# An antibody Fv against a Bacteroidales ACT domain-containing protein

The target is an ACT domain-containing protein from Bacteroidales, possibly one domain of it, and the binder is an antibody Fv.

Target sequence: MLLKQLSVFLENKPGRITQVTKALDEIGVNITAFNIADTSEFGILRMIVDNIDTALQALKAQGFSVRTTQVVGLVVPHQPGGMYQALEHVDKAGIEIEYMYAFAYNSKAAVIIKADDTQKLVEVLSGSGYHVLQEGELIQD

Starting design: VH: QVQLQESGPGLVAPSQSLSITCTVSGFSLSNKPINWVRQPPGKGLEWLGMISALGSTRYNSALKSRLSISKDNSKSQVFLKMNSLHTDDTARYYCARSDFLALEYWGQGTTLTVSS VL: DIVLTQSPASLSASVGETVTITCRASGNIRYNLAWYQQKQGKSPQLLVYSTNALEDGVPSRFSGSGSGTQYSLKINSLQPEDFGSYYCQHHYSPPYTFGGGTKLEIK

Predicted starting complex, target first:
């Protein structure tokens, strides 16, 4: 299935990211992976968290602009050239990757991928035998 | 729950100035940007500018010299001011709240007619 | 400034048909595109943001797609209530300009 990513819209001002992380710490939510995409004026803080519904409600209650986004988690294949081959399948299916970011997962590398057709991305990667992360796999310490 | 309502003078003579107030409820102006958009009769939408949650402003390039956007967070009001009005400024004026820069909530708009 | 060019400017279609409206940007807007519907005499309403994310309450017969400079709004199985004008807007960098609009008439 698709993973849910938490996306927080922030102005590029000192302390805004700290405010978000403080809010999550206060409710006991852990951040497993994150990425910051910004322009000169605004940024989007992207996060994979262990309790997204609680995080979403808490951040909304504090007035943050926050939404969820569906993304794909892919365990980096451990064989030589495996990541290239995975991305080649994606490319041949006509899927455009909007962004991706890596994190450590269970002594392995994994990536979060957002694509123009995220459902088709899951189908292509799973159908080609790659390890597509399930939501429950990410909540382990 | 979220509401935006524009109020303005309705009819103004050329060369004078416009002031339109957007009154909001159901959210705090300190948390969300407000945009201004206009629509001349029978024509399309034109983005005029925005004021961010933290007070930064951006304007339509062609109108920048004549526009000013400000707000009063404590009164839940955003103000659009435009100087040196022309008959071409006749339009319906909207305020809209953005989220992730998309205009999620719109007011009903207020009509400005610029005529002798 | 990024200019958005919508096509067609007007379109007539029957209930049950599928239509596509296109929006071309003068520069890469990296998926930062929204679509709005405006019914006669009403304020615009957000349909799609970030190219392909449906706003809450928007019927699933609406879908957005595209990348780079080329974007589309698709309406499957047109309903009578889909009559109106449609606008694209980019939200990549100020100024956040609109396309010229597409008027959809149901026959």
């Amino acid at each position: 299935m698709l993973l849910k990513q938490l996306s927080v819209f922030l102005e590029n001002k000192p302390g805004r990211i700290t405010q978000v992380t403080k809010a999550l710490d206060e409710i006991g939510v852990n951040i497993t992976a994150f990425n910051i995409a910004d322009t000169s004026e605004f940024g989007i803080l992207r996060m994979i968290v262990d309790n997204i519904d609680t995080a979403l409600q808490a951040l909304k209650a504090q007035g943050f602009s926050v939404r969820t986004t569906q993304v794909v988690g892919l365990v980096v294949p451990h064989q030589p050239g495996g990541m290239y081959q995975a991305l080649e399948h994606v490319d041949k299916a006509g899927i455009e990757i909007e962004y991706m970011y890596a994190f450590a997962y269970n002594s392995k590398a994994a990536v979060i991928i957002k694509a123009d057709d995220t459902q088709k991305l899951v189908e292509v990667l799973s159908g080609s035998g790659y390890h597509v992360l399930q939501e429950g796999e990410l909540i382990q310490d | 729950q979220v509401q935006l309502q524009e109020s303005g003078p309705g009819l103004v003579a050329p060369s004078q100035s416009l002031s339109i107030t957007c009154t909001v409820s159901g959210f705090s102006l300190s948390n969300k940007p407000i945009n201004w958009v206009r629509q001349p009769p029978g024509k399309g939408l034109e983005w005029l500018g925005m004021i961010s949650a933290l007070g930064s402003t951006r304007y339509n390039s062609a109108l920048k010299s004549r526009l000013s956007i400000s707000k009063d967070n404590s009164k839940s009001q955003v103000f659009l001011k435009m100087n040196s009005l022309h008959t071409d400024d006749t339009a319906r004026y909207y305020c809209a709240r953005s989220d992730f820069l998309a205009l999620e909530y719109w007011g009903q708009g207020t009509t400005l007619t610029v005529s002798s | 400034d990024i200019v958005l060019t919508q096509s067609p400017a007007s379109l007539s279609a029957s209930v049950g048909e599928t239509v596509t409206i296109t929006c071309r940007a003068s520069g890469n807007i990296r998926y930062n595109l929204a679509w709005y519907q405006q019914k006669q005499g009403k304020s615009p309403q957000l349909l799609v943001y970030s190219t392909n994310a449906l706003e809450d309450g928007v019927p699933s017969r609406f879908s957005g797609s595209g990348s780079g400079t080329q974007y589309s709004l698709k309406i499957n199985s047109l309903q009578p209530e889909d009559f109106g004008s449609y606008y694209c807007q980019h939200h990549y960098s100020p100024p956040y300009t609109f396309g010229g609009g597409t008027k959809l008439e149901i026959k």

Numbering runs sequentially along each chain. All structures and binding effects here are computed, not measured.

The starting design lies across the target's strands and adjoining loops. In CDR-H3, heavy-chain Phe100 rests on target Ser7, Val8, Phe9, Ile44, Ser65, Val66 and Arg67, while heavy-chain Leu101 covers target Phe9 and Phe42. Heavy-chain Asp99 and Glu104 and light-chain Glu55 form salt bridges with target Arg67. CDR-H2 meets target Glu11, Lys13, Glu41 and Phe42, and light-chain Tyr31 reaches target Glu96 and Glu98.

## Round 1: heavy-chain Asn31Gln + Lys32Leu + Phe100Tyr, light-chain Tyr49Trp

Predicted binding is much weaker than for the starting design. No reliable pose emerges, so explanations are tentative. Leucine cannot keep heavy-chain Lys32's hydrogen bond to target Ser65, and tyrosine adds a hydroxyl to a closely surrounded ring.

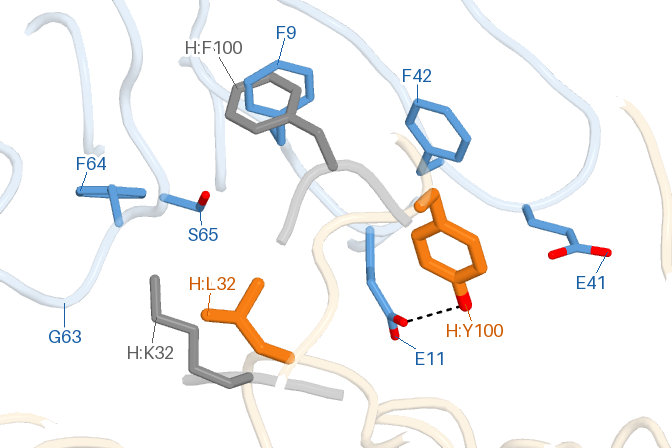
Heavy-chain Phe100Tyr and Lys32Leu with target Phe9, Phe42 and Ser65, showing old side chains in gray, new ones in orange and target residues in blue. Here and below, any dashes link polar atoms that lie close in one sampled model; only those that persist from model to model count as bonds in the text.

## Round 2: heavy-chain Phe100Asn + Leu101Asp, light-chain Asn52Phe + Tyr96Phe

This combination is predicted to destabilize the complex severely. Its placement is uncertain, but polar side chains replace both CDR-H3 residues that covered target Phe9, plausibly sacrificing hydrophobic burial. The two original light-chain residues only grazed the target.

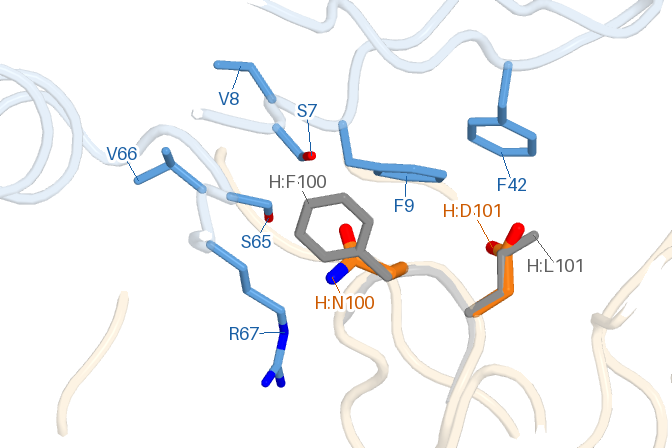
Heavy-chain Phe100Asn and Leu101Asp, superimposed on the earlier pose, near target Phe9, Phe42 and Arg67.

## Round 3: heavy-chain Ser52Lys + Leu54Trp + Phe100Met, light-chain Glu55Tyr

Predicted binding is essentially unchanged, and the starting design stays. Heavy-chain Met100, flexible and nonpolar, retains contact with target Phe9, Ser65, Val66 and Arg67. Light-chain Glu55's salt bridge and Tyr49's hydrogen bond to target Arg67 disappear. In possible compensation, heavy-chain Lys52 pairs with target Glu41, and heavy-chain Trp54 adds a hydrogen bond to target Glu11.

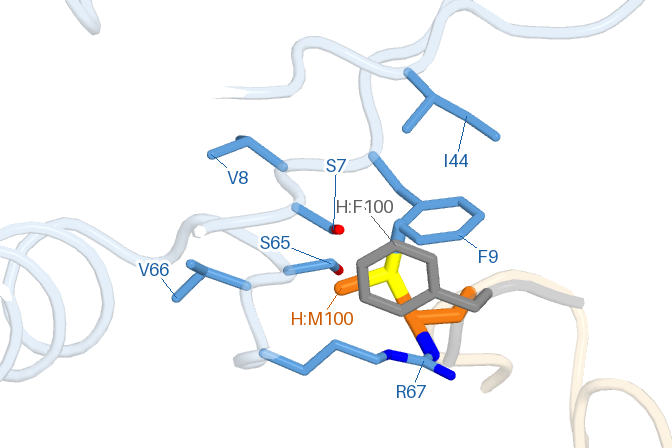
Heavy-chain Phe100Met with target Phe9, Ile44, Val66 and Arg67.

## Round 4: heavy-chain Leu54Ile + Asp99Arg + Phe100Trp

The variant is predicted to bind far more weakly. Without a dependable pose, two suspects remain: arginine puts positive charge where aspartate paired with target Arg67, and tryptophan may be too bulky for the phenylalanine site.

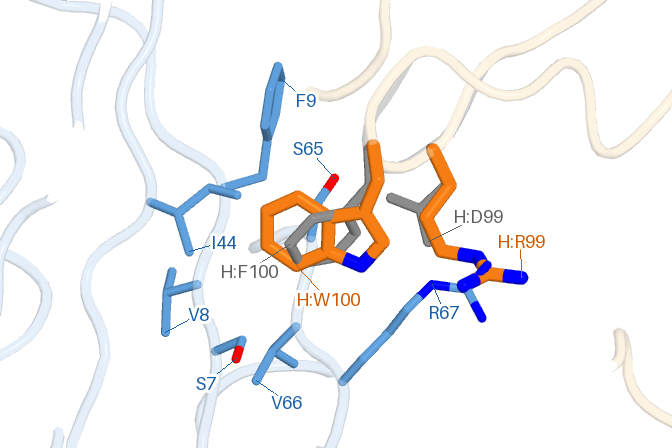
Heavy-chain Phe100Trp and Asp99Arg, overlaid on the earlier pose, beside target Phe9, Ser65 and Arg67.

## Round 5: heavy-chain Ser52Glu + Phe100Tyr, light-chain Pro94Leu

Predicted binding is sharply reduced, and the model settles on no clear arrangement. Heavy-chain Ser52 hydrogen-bonded to target Glu11, which a glutamate would probably repel. Phe100Tyr is also shared with round 1, although neither round isolates it.

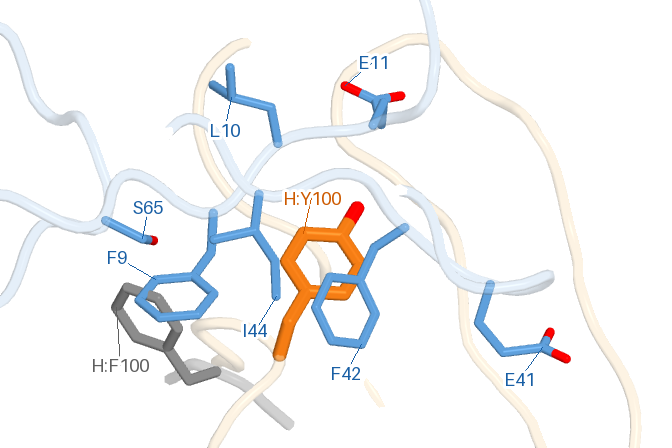
Heavy-chain Phe100Tyr with target Phe9, Phe42, Ile44 and Ser65.

## Round 6: heavy-chain Pro33Ala + Ala53Thr + Arg58Tyr + Ser98Ile

Predicted binding is stronger, and all four mutations carry forward into the best design so far. Heavy-chain Ala33 and Ile98 pack against target Phe42, where their predecessors made no lasting contact. Heavy-chain Thr53 keeps a backbone hydrogen bond to target Glu11 and adds side-chain bonds to target Glu11 and Lys13. Heavy-chain Tyr58 trades a salt bridge with target Glu41 for a hydrogen bond.

Heavy-chain Leu54 lets go of target Glu11, but light-chain Tyr96 closes onto target Phe42. Fuller burial of that ring is a likely benefit, though no single mutation can be credited.

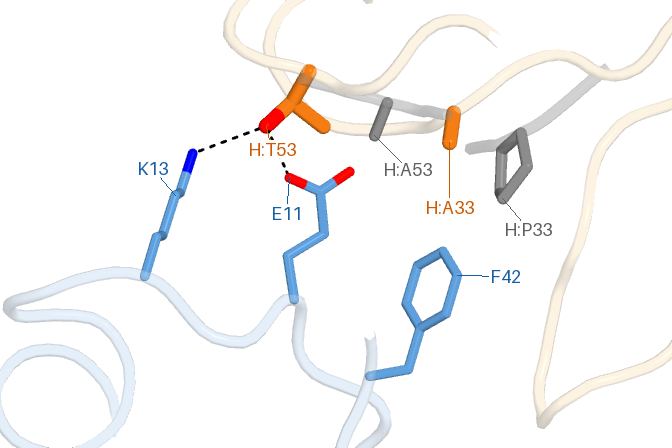
Heavy-chain Ala53Thr and Pro33Ala with target Glu11, Lys13 and Phe42.

## Round 7: heavy-chain Lys32Ala + Glu104Asp, light-chain Tyr92Arg

Predicted binding stays about level with the round 6 design, which is retained. Heavy-chain Ala32 loses hydrogen bonds to target Gly63 and Ser65. The shorter heavy-chain Asp104 scarcely reaches target Arg67, but heavy-chain Asp99 picks up a salt bridge there. Light-chain Arg92 preserves the hydrogen bond to target Ser40, which involves only backbone atoms.

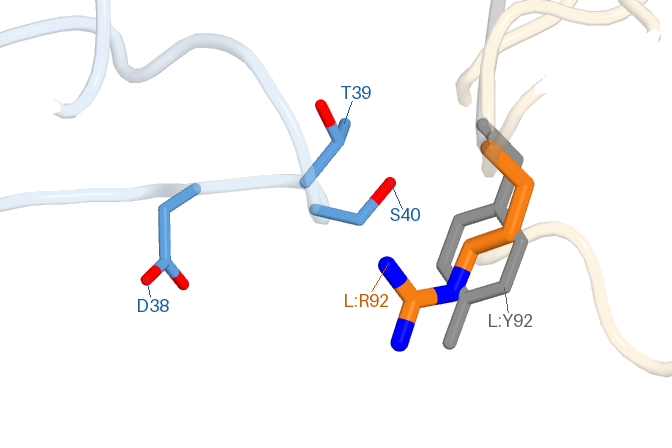
Light-chain Tyr92Arg beside target Asp38, Thr39 and Ser40.

## Round 8: heavy-chain Glu104Trp, light-chain Asn52Ser + Tyr96Asn

These mutations are predicted to destabilize the complex and are dropped. Target Arg67 loses salt bridges from heavy-chain Glu104 and light-chain Glu55, gaining tryptophan packing and a bridge from light-chain Asp56. Light-chain Asn96 no longer covers target Phe42. Either loss could matter, whereas light-chain Ser52 maintains the hydrogen bond to target Glu98.

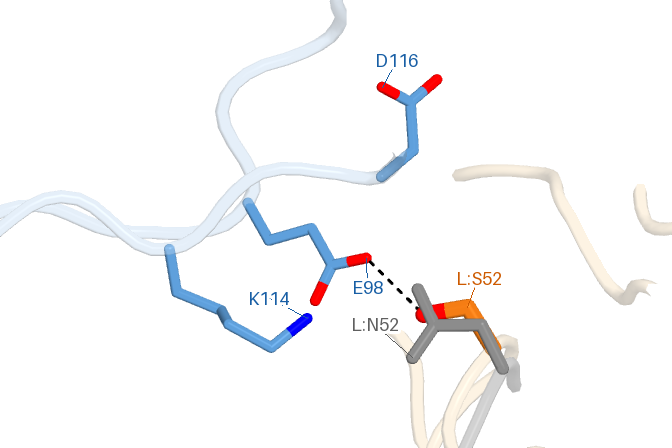
Light-chain Asn52Ser near target Glu98, Lys114 and Asp116.

## Round 9: heavy-chain Ser52Asn + Ile98Val, light-chain Tyr49Glu + His91Tyr

Predicted binding is weaker than for the round 6 design. Light-chain Glu49 turns a hydrogen bond with target Arg67 into a salt bridge, and heavy-chain Asn52 packs on target Glu11. However, the smaller heavy-chain Val98 falls short of target Phe42, and heavy-chain Ala33 and Met50 also leave it. Uncovering that ring may outweigh the new charge pair.

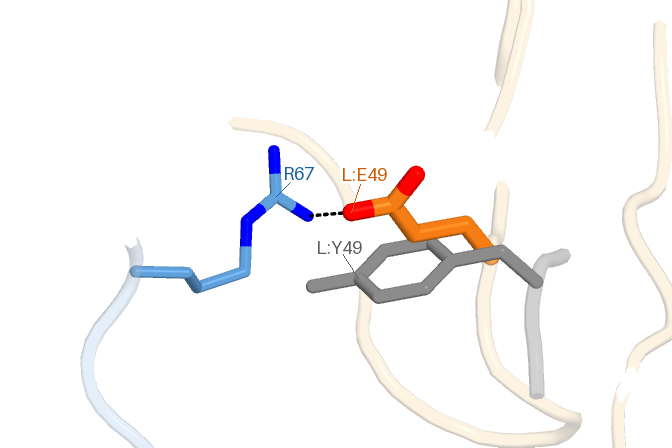
Light-chain Tyr49Glu beside target Arg67.

## Round 10: heavy-chain Ser52Leu + Thr53Glu + Ile98Thr, light-chain Tyr31Phe

Predicted binding is greatly reduced, so the round 6 design stands. Heavy-chain Glu53 forms a salt bridge with target Arg16 but sits close to the like charge of target Glu11. Heavy-chain Thr98 and Ala33 lose contact with target Phe42. Heavy-chain Leu52 packs against target Glu11, and light-chain Phe31 cannot make tyrosine's hydrogen bond to target Glu96.

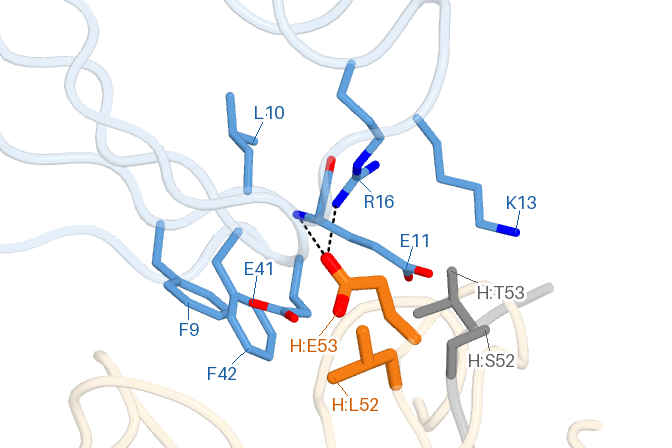
Heavy-chain Thr53Glu and Ser52Leu with target Glu11, Lys13, Arg16 and Phe42.

## Round 11: heavy-chain Ser52Leu, light-chain Tyr31Phe + His91Ala

This variant is predicted to bind more tightly and becomes the best design so far. Heavy-chain Leu52 spans target Glu11 and Phe42, where serine only brushed Glu11. Light-chain Phe31 gives up the bond to target Glu96 but still lies on target Glu98. Light-chain Ala91, like histidine, merely grazes target Thr39.

Two of these mutations appeared in round 10, suggesting that its penalty came from heavy-chain Thr53Glu, Ile98Thr or both.

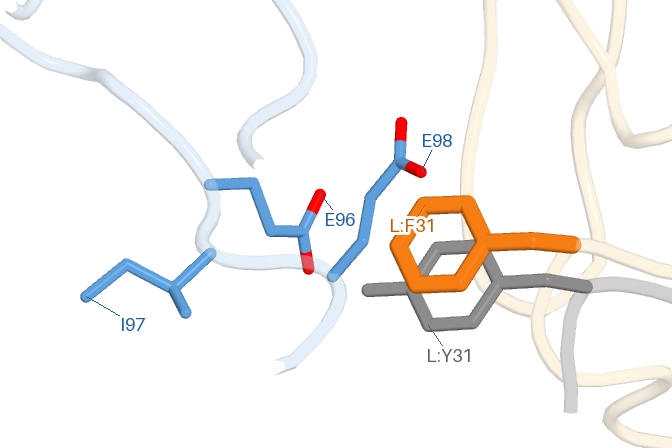
Light-chain Tyr31Phe with target Glu96, Ile97 and Glu98.

## Round 12: light-chain Asn32Ser + Ser93Lys + Pro94Ser

Predicted binding is improved, and all three mutations are kept. In CDR-L3, proline could only pack against target Glu41. Serine supplies a backbone NH and a hydroxyl, and it hydrogen-bonds to that residue through both backbone and side chain, plausibly explaining the gain. Light-chain Ser32 and Lys93 remain marginal contacts.

Elsewhere, light-chain Tyr92 engages target Thr39 and Ser40, heavy-chain Ile98 reaches target Phe9, and heavy-chain Tyr58 loses its bond to target Glu41.

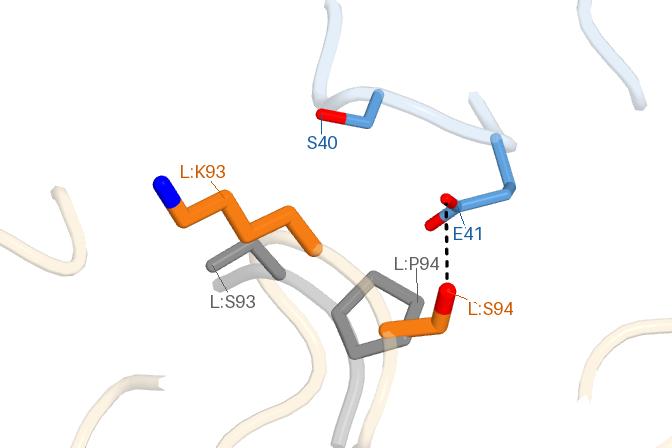
Light-chain Pro94Ser and Ser93Lys beside target Ser40 and Glu41.

## Round 13: heavy-chain Asp99Val + Phe100Tyr, light-chain Asn52Arg

Against the round 12 design, predicted binding is far weaker. Heavy-chain Tyr100 hydrogen-bonds to the target backbone but loses packing on target Val8 and Ile44, so its hydroxyl may disturb the fit. Heavy-chain Val99 forfeits the hydrogen bond to target Ser65, and heavy-chain Ile98 leaves target Phe9. A salt bridge from light-chain Arg52 to target Glu98 does not make up the difference.

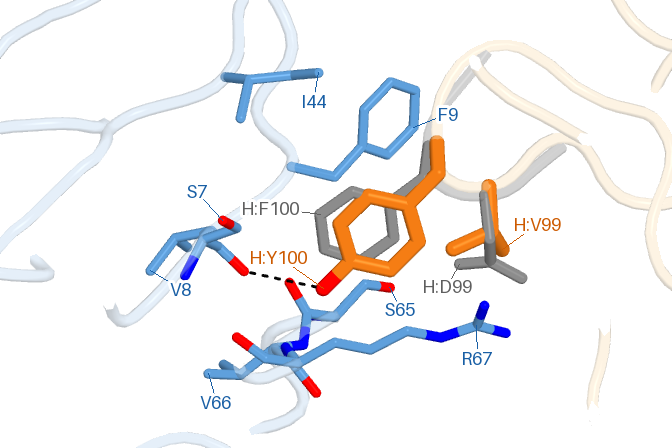
Heavy-chain Phe100Tyr and Asp99Val with target Val8, Phe9, Ile44 and Ser65.

## Round 14: heavy-chain Phe100Asn, light-chain Asn52Leu + Glu55Trp

The set is predicted to destabilize the complex heavily and is discarded. Heavy-chain Asn100 only skims target Phe9 and Arg67, probably leaving the phenylalanine site underfilled. In CDR-L2, packing replaces both the hydrogen bond to target Glu98 and the salt bridge to target Arg67, although light-chain Asp56 supplies another bridge.

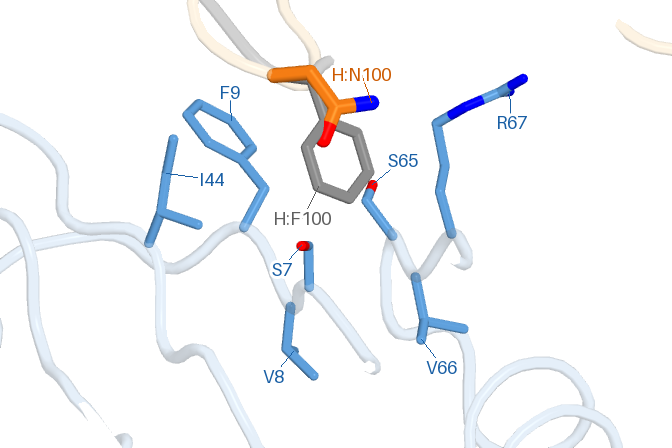
Heavy-chain Phe100Asn with target Phe9, Ile44 and Arg67.

## Round 15: heavy-chain Met50His + Thr53Ile + Tyr58Arg, light-chain Tyr92Thr

This variant is predicted to bind more weakly than the round 12 design. Heavy-chain His50 loses target Phe42, and heavy-chain Ile53 lacks threonine's hydroxyl for target Glu11. Heavy-chain Arg58 does not recover its original salt bridge to target Glu41. CDR-L3 also loosens from target Thr39, Ser40 and Glu41, so the cost may be spread across several contacts.

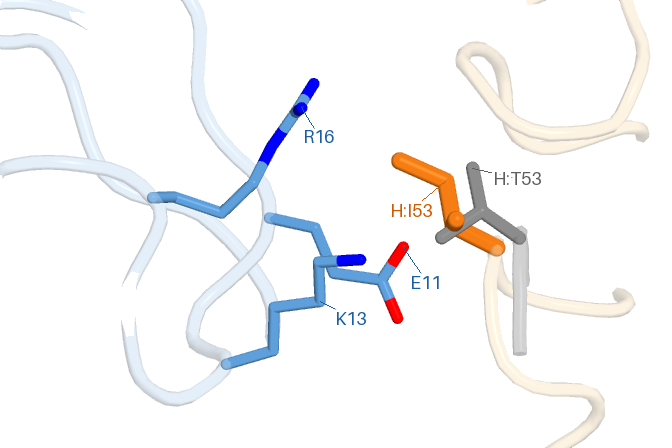
Heavy-chain Thr53Ile near target Glu11, Lys13 and Arg16.

## Round 16: heavy-chain Met50Ile + Thr53Lys, light-chain Asn52Lys

Predicted binding is about the same, and the mutations are not adopted. Heavy-chain Ile50 leaves target Glu41 but keeps target Phe42 covered. Heavy-chain Lys53 retains only packing and the backbone bond to target Glu11, suggesting that threonine's hydroxyl is dispensable. Light-chain Lys52 exchanges a hydrogen bond to target Glu98 for a salt bridge to target Glu96.

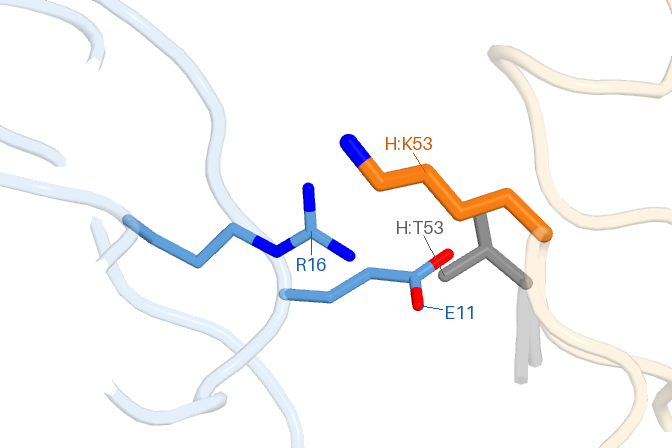
Heavy-chain Thr53Lys near target Glu11 and Arg16.

## The final design

The round 12 design is the best overall, combining the mutations of rounds 6, 11 and 12. Its interface is confidently modelled, and its predicted binding is much stronger than at the start.

Final design: VH: QVQLQESGPGLVAPSQSLSITCTVSGFSLSNKAINWVRQPPGKGLEWLGMILTLGSTYYNSALKSRLSISKDNSKSQVFLKMNSLHTDDTARYYCARIDFLALEYWGQGTTLTVSS VL: DIVLTQSPASLSASVGETVTITCRASGNIRFSLAWYQQKQGKSPQLLVYSTNALEDGVPSRFSGSGSGTQYSLKINSLQPEDFGSYYCQHAYKSPYTFGGGTKLEIK

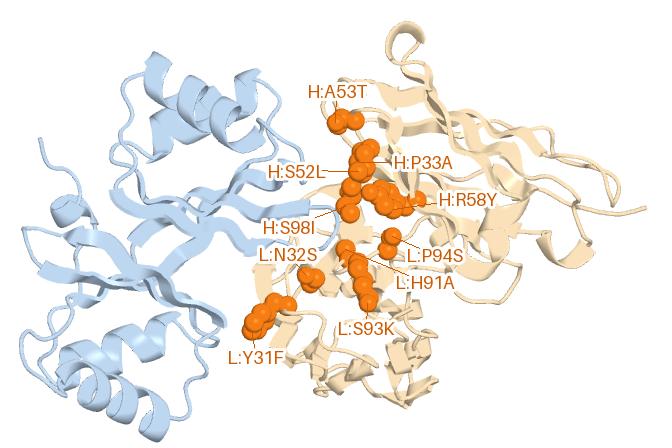
The final complex, with the target pale blue, the binder pale orange and side chains that differ from the start as orange spheres.

## What the target wants

The predictions favor a hydrophobic center over target Phe9 and Phe42. Heavy-chain position 100 suits phenylalanine. Methionine is tolerated in one combination, while every variant with tyrosine, tryptophan or asparagine fares far worse, always alongside other mutations. Heavy-chain Ala33, Met50, Leu52, Ile98 and Leu101 and light-chain Tyr96 cover target Phe42, and variants that withdraw this cover have weaker predicted binding.

Around that center, the predictions favor hydrogen-bond donors for the acidic residues: heavy-chain Thr53, especially its backbone, at target Glu11, and light-chain Ser94 at target Glu41. Target Arg67 suits acidic partners such as heavy-chain Glu104 and light-chain Glu55, although one can be spared. The changes to avoid are acids at heavy-chain positions 52 and 53, smaller residues at heavy-chain 98, and peripheral salt bridges gained at the expense of central packing.